# Reading the interface between a minibinder and a PepSY-like protein

The target is a putative beta-lactamase-inhibitor-like PepSY-like domain-containing protein from a Bryobacterales bacterium, possibly just one domain of it.

Target sequence: MKNYLALTALILTRAFAADTNTETKIKMKDLPVAVQNAVAGQRGNATLKGLTREVEDGTTLYEAEFKVNGRGRDVSFDESGNLVSVEEEVALDSIPAAARDAIKSRAAEGKIKFVEKVTKGSVMYYEAQVKTGRADSEVKVNADGSPVQ

Starting minibinder, 93 residues: DREELNRREVIRHLRRIIRRLRIKGFEELRILAREVLRIIRNSEDPEDRKRRLRILKEKMSEYIDENDDLSRDELREEYKIFKRLRRLIRRVE

Predicted complex (target, then binder):
Amino acid sequence: MKNYLALTALILTRAFAADTNTETKIKMKDLPVAVQNAVAGQRGNATLKGLTREVEDGTTLYEAEFKVNGRGRDVSFDESGNLVSVEEEVALDSIPAAARDAIKSRAAEGKIKFVEKVTKGSVMYYEAQVKTGRADSEVKVNADGSPVQ
Amino acid sequence: DREELNRREVIRHLRRIIRRLRIKGFEELRILAREVLRIIRNSEDPEDRKRRLRILKEKMSEYIDENDDLSRDELREEYKIFKRLRRLIRRVE
């Protein structure tokens, strides 16, 4: 009897924690109106590729996946339509020279697969995905080429 | 306790990534991520776990490189998810 009750309590606790984290495809009409407006405000002439709702530990984020001139641009919003982050693929030769040079230097002999401009609130940096042999790594730099903490 | 809490947190994040891989249609990466989940949940030997997880990371990297049919956008999406997987694996290696 005691073991039965302990198992039941443990299962319920785990079920609650596990059930709070979800990720689903959604349609524009399924967004809160504030988020619909925010998505429209970020679109410009981009193609909207998809919308995703993500819930993690009670926090809900919405992600709009855009394609701009053949490159991906991912924008995340909170439930109130506030901009949380922007991740945009950029050409290596389009970023500040100091950032480009630092990425090239730190990549060394590795192949630079992608470069993204990442904006989170007031923080902005560039991130390169680098493959050296069979190993994959990331290089993050500020616009002046200094390392991102 | 601290290790168990860290492991539980990694498992939660990994399940979320597996759901994202299903949504994006990255089936091969999803299969490999499920193998990572199995190892983390069942591993008893830290050195064996580290070795097996390294092999899976290399398989993921090889799969992404060998799939020349991927669009630029798909490759970028796969690399972003692979980055998240590598970060989770580092927490439990």

The site consists mostly of strands and is rich in acidic side chains. Binder helix 1 faces target Glu23, Glu54 and Glu56, helix 3 meets target Lys131 and Arg134, and helix 4 crosses the area around target Phe114.

All structures and outcomes here are model predictions, not laboratory findings. Each mutant is compared with the parent, the best design up to that point.

## Helices 3 and 4

What does E62P do in binder helix 3? It is predicted to diminish binding sharply. Glu62 only grazes target Lys131, while proline rests against target Asp136. The binder shifts, and its distant Arg12 loses a salt bridge to target Asp57. Proline cannot donate a backbone hydrogen bond, so it may distort the helix.

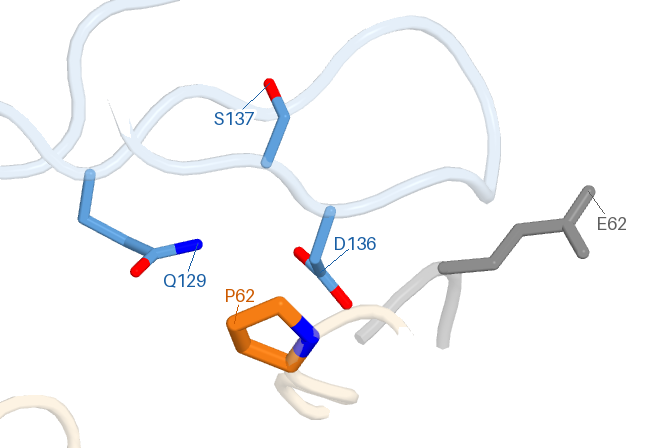
E62P near target Gln129, Asp136 and Ser137, with the old binder overlaid on the new pose, the old side chain gray, the new one orange and target residues blue. Each close-up shows one of several predicted models, with close polar atoms joined by dashes; the description keeps to bonds found in a majority of the models.

How does Y79Q fare in helix 4 of the starting design? This mutant ranks far lower. Tyr79 lies against target Lys113 and Phe114, and with glutamine there, the binder has no reliable predicted placement.

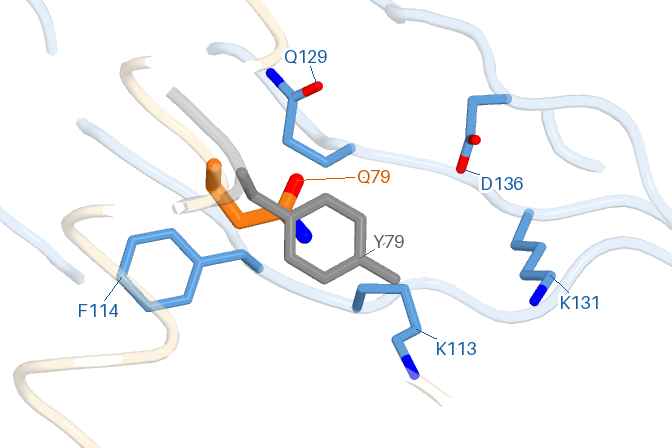
Y79Q beside target Lys113, Phe114 and Gln129.

## Helix 1 and the charged face of helix 4

What about R19Q in helix 1? Computed binding goes up, and this mutant becomes the parent. Arg19 hydrogen-bonds to the backbone of target Asn21; glutamine keeps that bond and also reaches the backbone of target Glu23. An amide can both donate and accept hydrogen bonds, which may suit exposed backbone. Elsewhere, binder Tyr79 gains contact with target Gln129.

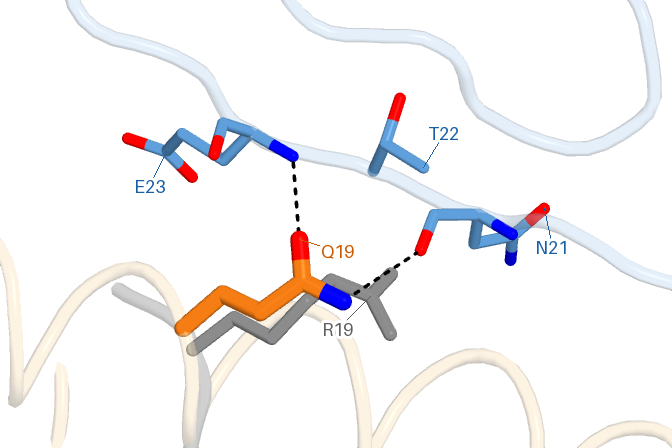
R19Q alongside target Asn21, Thr22 and Glu23.

What follows from reversing a charge with K80E? The swap is predicted to be very harmful. Lys80 forms salt bridges with target Asp74, Glu87 and Glu116. Glutamate would probably be repelled by that cluster, and no dependable pose emerges.

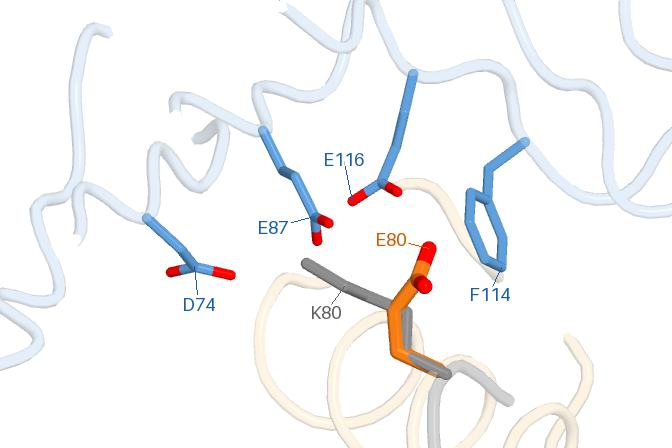
K80E, overlaid on the parent's pose, near target Asp74, Glu87 and Glu116.

How do R16K and Y79R work together? The pair underperforms badly in silico. Arg16 pairs with target Glu23, Glu54 and Glu56, whereas lysine finds no lasting partner. Arg79 gains a salt bridge to target Glu138 but gives up tyrosine's contact with target Lys113, and the binder moves. Either swap could be responsible.

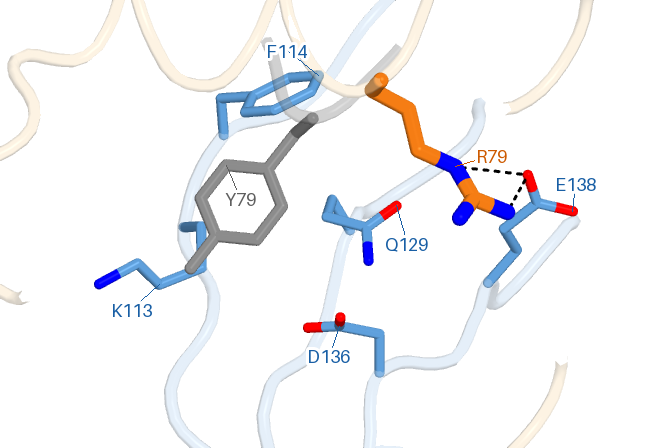
Y79R among target Lys113, Phe114, Gln129 and Glu138.

And D73W with R76S? Computed binding drops steeply. In the parent, Asp73 pairs with target Lys49, while Arg76 lies against target Phe114 and bridges to Asp74 and Glu116 nearby. Neither replacement can form a salt bridge, but the mutant's placement is uncertain and the swaps' effects cannot be separated.

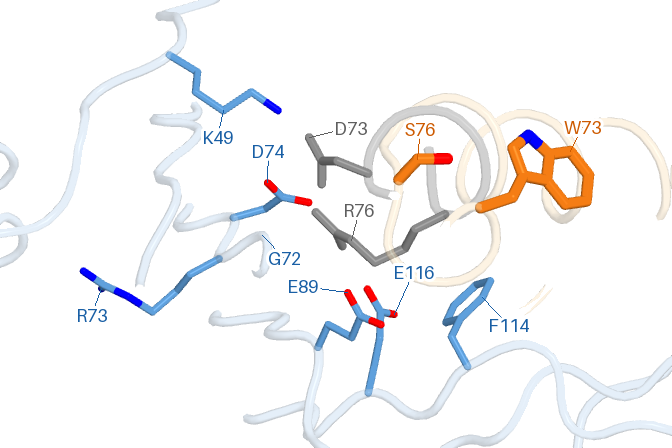
D73W and R76S, overlaid on the parent's pose, near target Lys49, Asp74, Phe114 and Glu116.

What happens with Y79D? It ranks far below the parent. Aspartate gains a salt bridge to target Lys113 and still touches Phe114, but loses tyrosine's contact with target Gln129. Binder Asp65 also loses its own bridge to Lys113, so the new acid may simply compete for that partner.

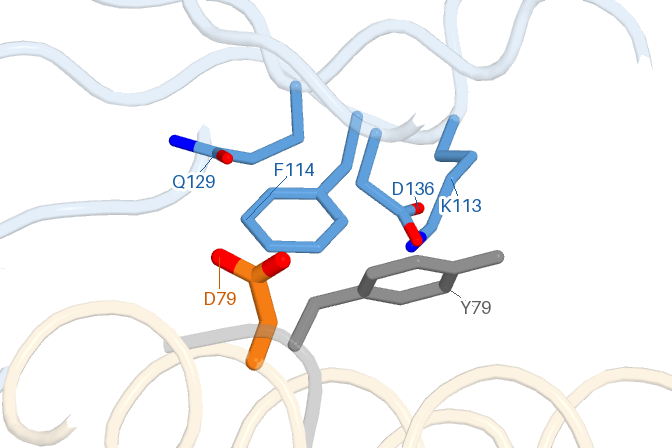
Y79D next to target Lys113, Phe114 and Gln129.

Does the hydrophobic swap R16I matter? It is predicted to be harmless but no better, so the parent stays. Isoleucine gives up arginine's salt bridges yet still nestles against target Asn21 and Thr22, and touches Glu54. Packing may be enough here, perhaps helped by a new bridge from binder Arg84 to target Glu54.

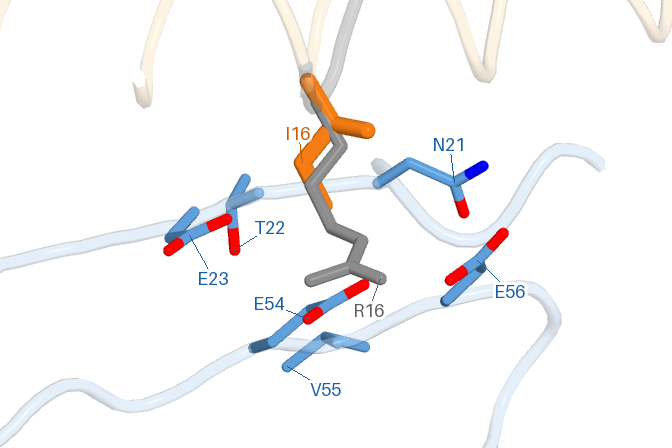
R16I near target Asn21, Thr22 and Glu54.

What does R76Q do on its own? It is predicted to diminish binding greatly. Glutamine only brushes target Lys67, Gly72 and Glu89, losing arginine's contact with target Phe114 and its bridges to Asp74 and Glu116. The shorter side chain seems to leave this patch underfilled.

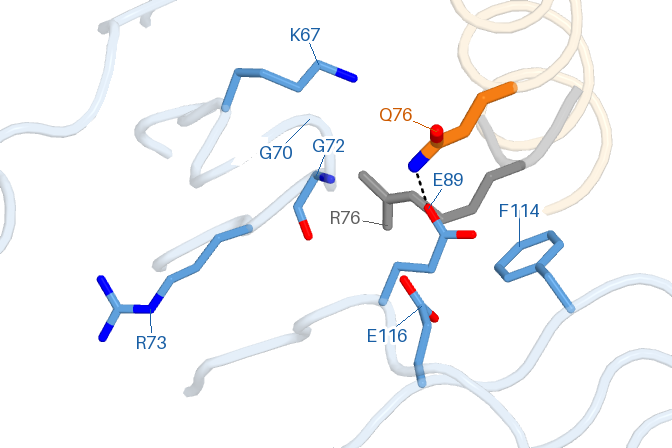
R76Q with target Lys67, Gly72, Glu89 and Phe114.

Where does I23R with Y79H land? Far lower in the ranking. Arg23 gains a salt bridge to target Glu23 but sheds isoleucine's packing against Thr24 and Lys25 on that strand. His79 hydrogen-bonds to target Gln129 but lets go of target Lys113. The pose changes too, and neither swap can be singled out.

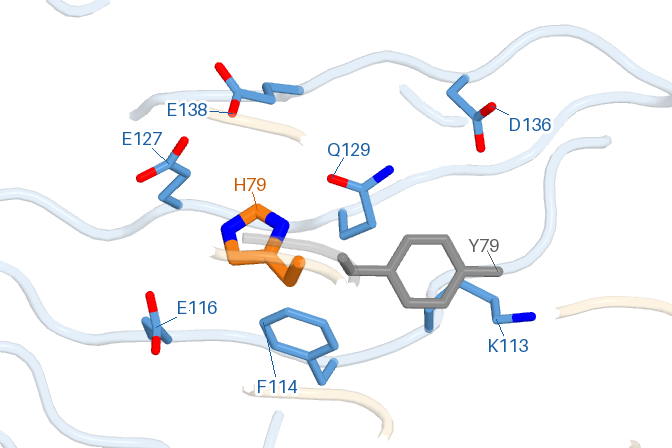
Y79H beside target Lys113, Phe114 and Gln129.

## Along helix 4

What does Y79Q do now that the parent carries Gln19? This time it is predicted to boost binding, and it is carried forward. Glutamine keeps tyrosine's packing against target Lys113, Phe114 and Gln129 while adding hydrogen bonds to target Lys113 and Asp136.

The same swap ranks far lower in the starting design, which differs only at binder position 19. Gln19 may steady the pose enough for Gln79 to fit, though the contacts do not establish this. A swap's outcome can depend on a residue in another helix.

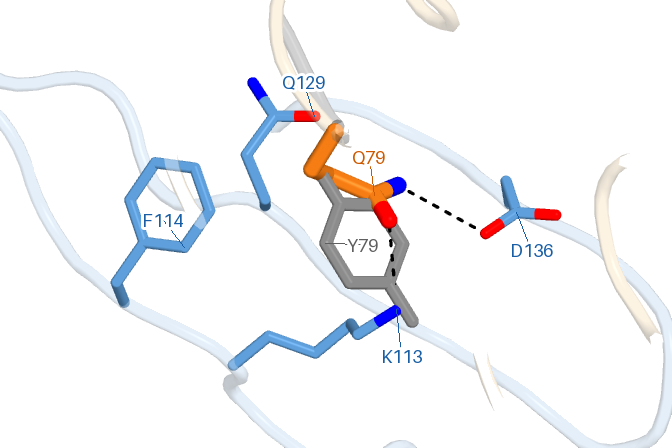
Y79Q among target Lys113, Phe114, Gln129 and Asp136.

How does the charge reversal E77R turn out? Computed binding is essentially unchanged, and the swap is not kept. Glu77 sits near the like charge of target Glu65, whereas arginine bridges to target Glu65 and Asp74. However, binder Gln19 loses its hydrogen bonds to the target backbone, which may cancel the gain.

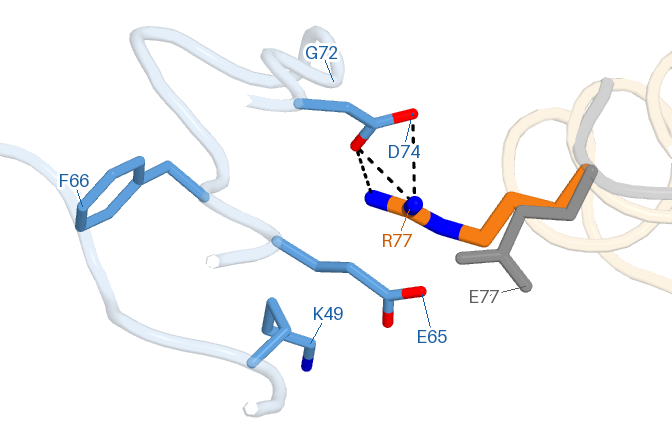
E77R near target Glu65 and Asp74.

What about R86N, farther along the helix? This mutant underperforms heavily in silico. Arg86 leans on target Asp136 and pairs with Glu138 beside it. Asparagine holds no consistent contact, probably because it lacks both reach and charge.

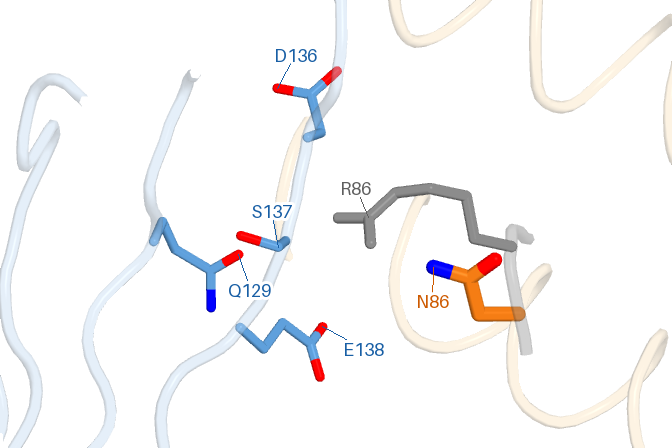
R86N with target Gln129, Asp136 and Glu138.

Does combining D73E with E77R change the picture? The mutant ranks about level with the parent, which stays. Arg77 again bridges to target Glu65 and Asp74, and binder Gln19 again loses its backbone partners. Glu73 gives up aspartate's bridge to target Lys49 and approaches acidic target Glu89, apparently at little net cost.

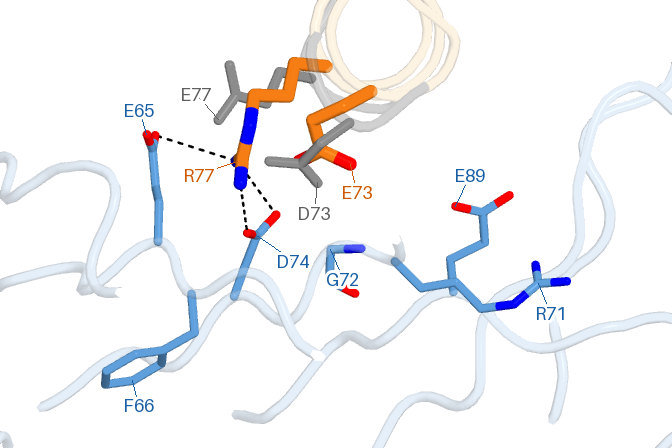
D73E and E77R near target Glu65, Asp74 and Glu89, with the old binder overlaid on the new pose.

## The acidic patches under helices 1 and 4

What comes of R20K with R76W? Together they are predicted to be helpful, giving a new parent. Lys20 retains arginine's bridges to target Glu23, Glu54, Glu63 and Glu65. Trp76 forfeits arginine's salt bridges but spreads across target Gly72 to Asp74, Glu87 to Glu89 and Phe114, and hydrogen-bonds to target Glu116. That broad coverage plausibly explains the gain, although neither swap is tested alone.

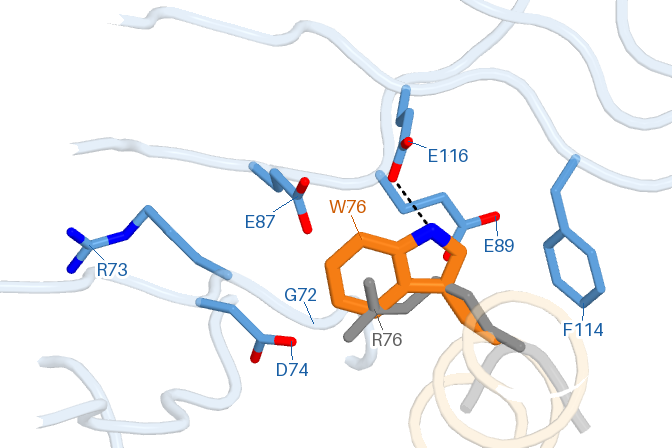
R76W against target Gly72, Asp74, Glu89, Phe114 and Glu116.

Does H13K make a difference? Computed binding holds steady, so the parent is retained. His13 touches target Glu56 and hydrogen-bonds to target Asp57. Lysine exchanges those contacts for a salt bridge to Glu56, seemingly an even trade.

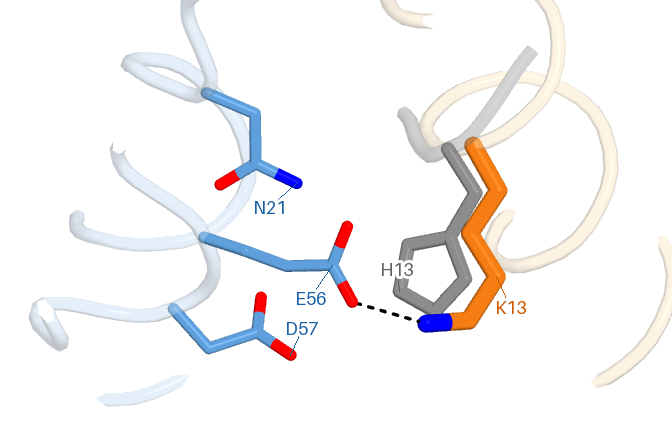
H13K beside target Glu56 and Asp57.

## The whole interface

The best design carries R19Q, R20K, R76W and Y79Q. It ranks far above the start, and its interface is predicted with confidence.

Final sequence: DREELNRREVIRHLRRIIQKLRIKGFEELRILAREVLRIIRNSEDPEDRKRRLRILKEKMSEYIDENDDLSRDELWEEQKIFKRLRRLIRRVE

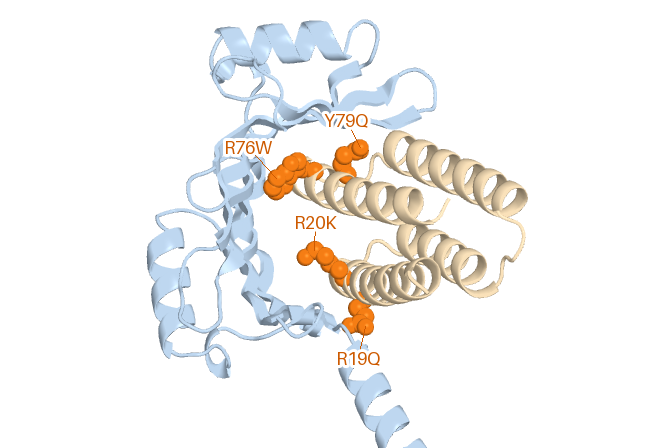
The final complex, with the target pale blue, the binder pale orange and side chains that differ from the start as orange spheres.

The predictions favor a binder whose helix 4 combines broad packing with well-placed positive charge. Binder position 76 suits a large side chain beside target Phe114, with tryptophan, accompanied by Lys20, ranking best. Binder Lys80 and Arg86 supply long, basic side chains for the target's acids. At binder position 79, the favored residues pack against target Lys113 and Phe114, and glutamine surpasses tyrosine only with Gln19 present.

On helix 1, the models favor an amide at 19 to meet the target backbone and retain a basic residue at 20, while tolerating lysine at 13 and isoleucine at 16. They argue against proline at binder position 62, acids at 79 or 80, and shorter neutral residues at 76 or 86. Extra salt bridges, as at 13 and 77, do not by themselves raise predicted binding.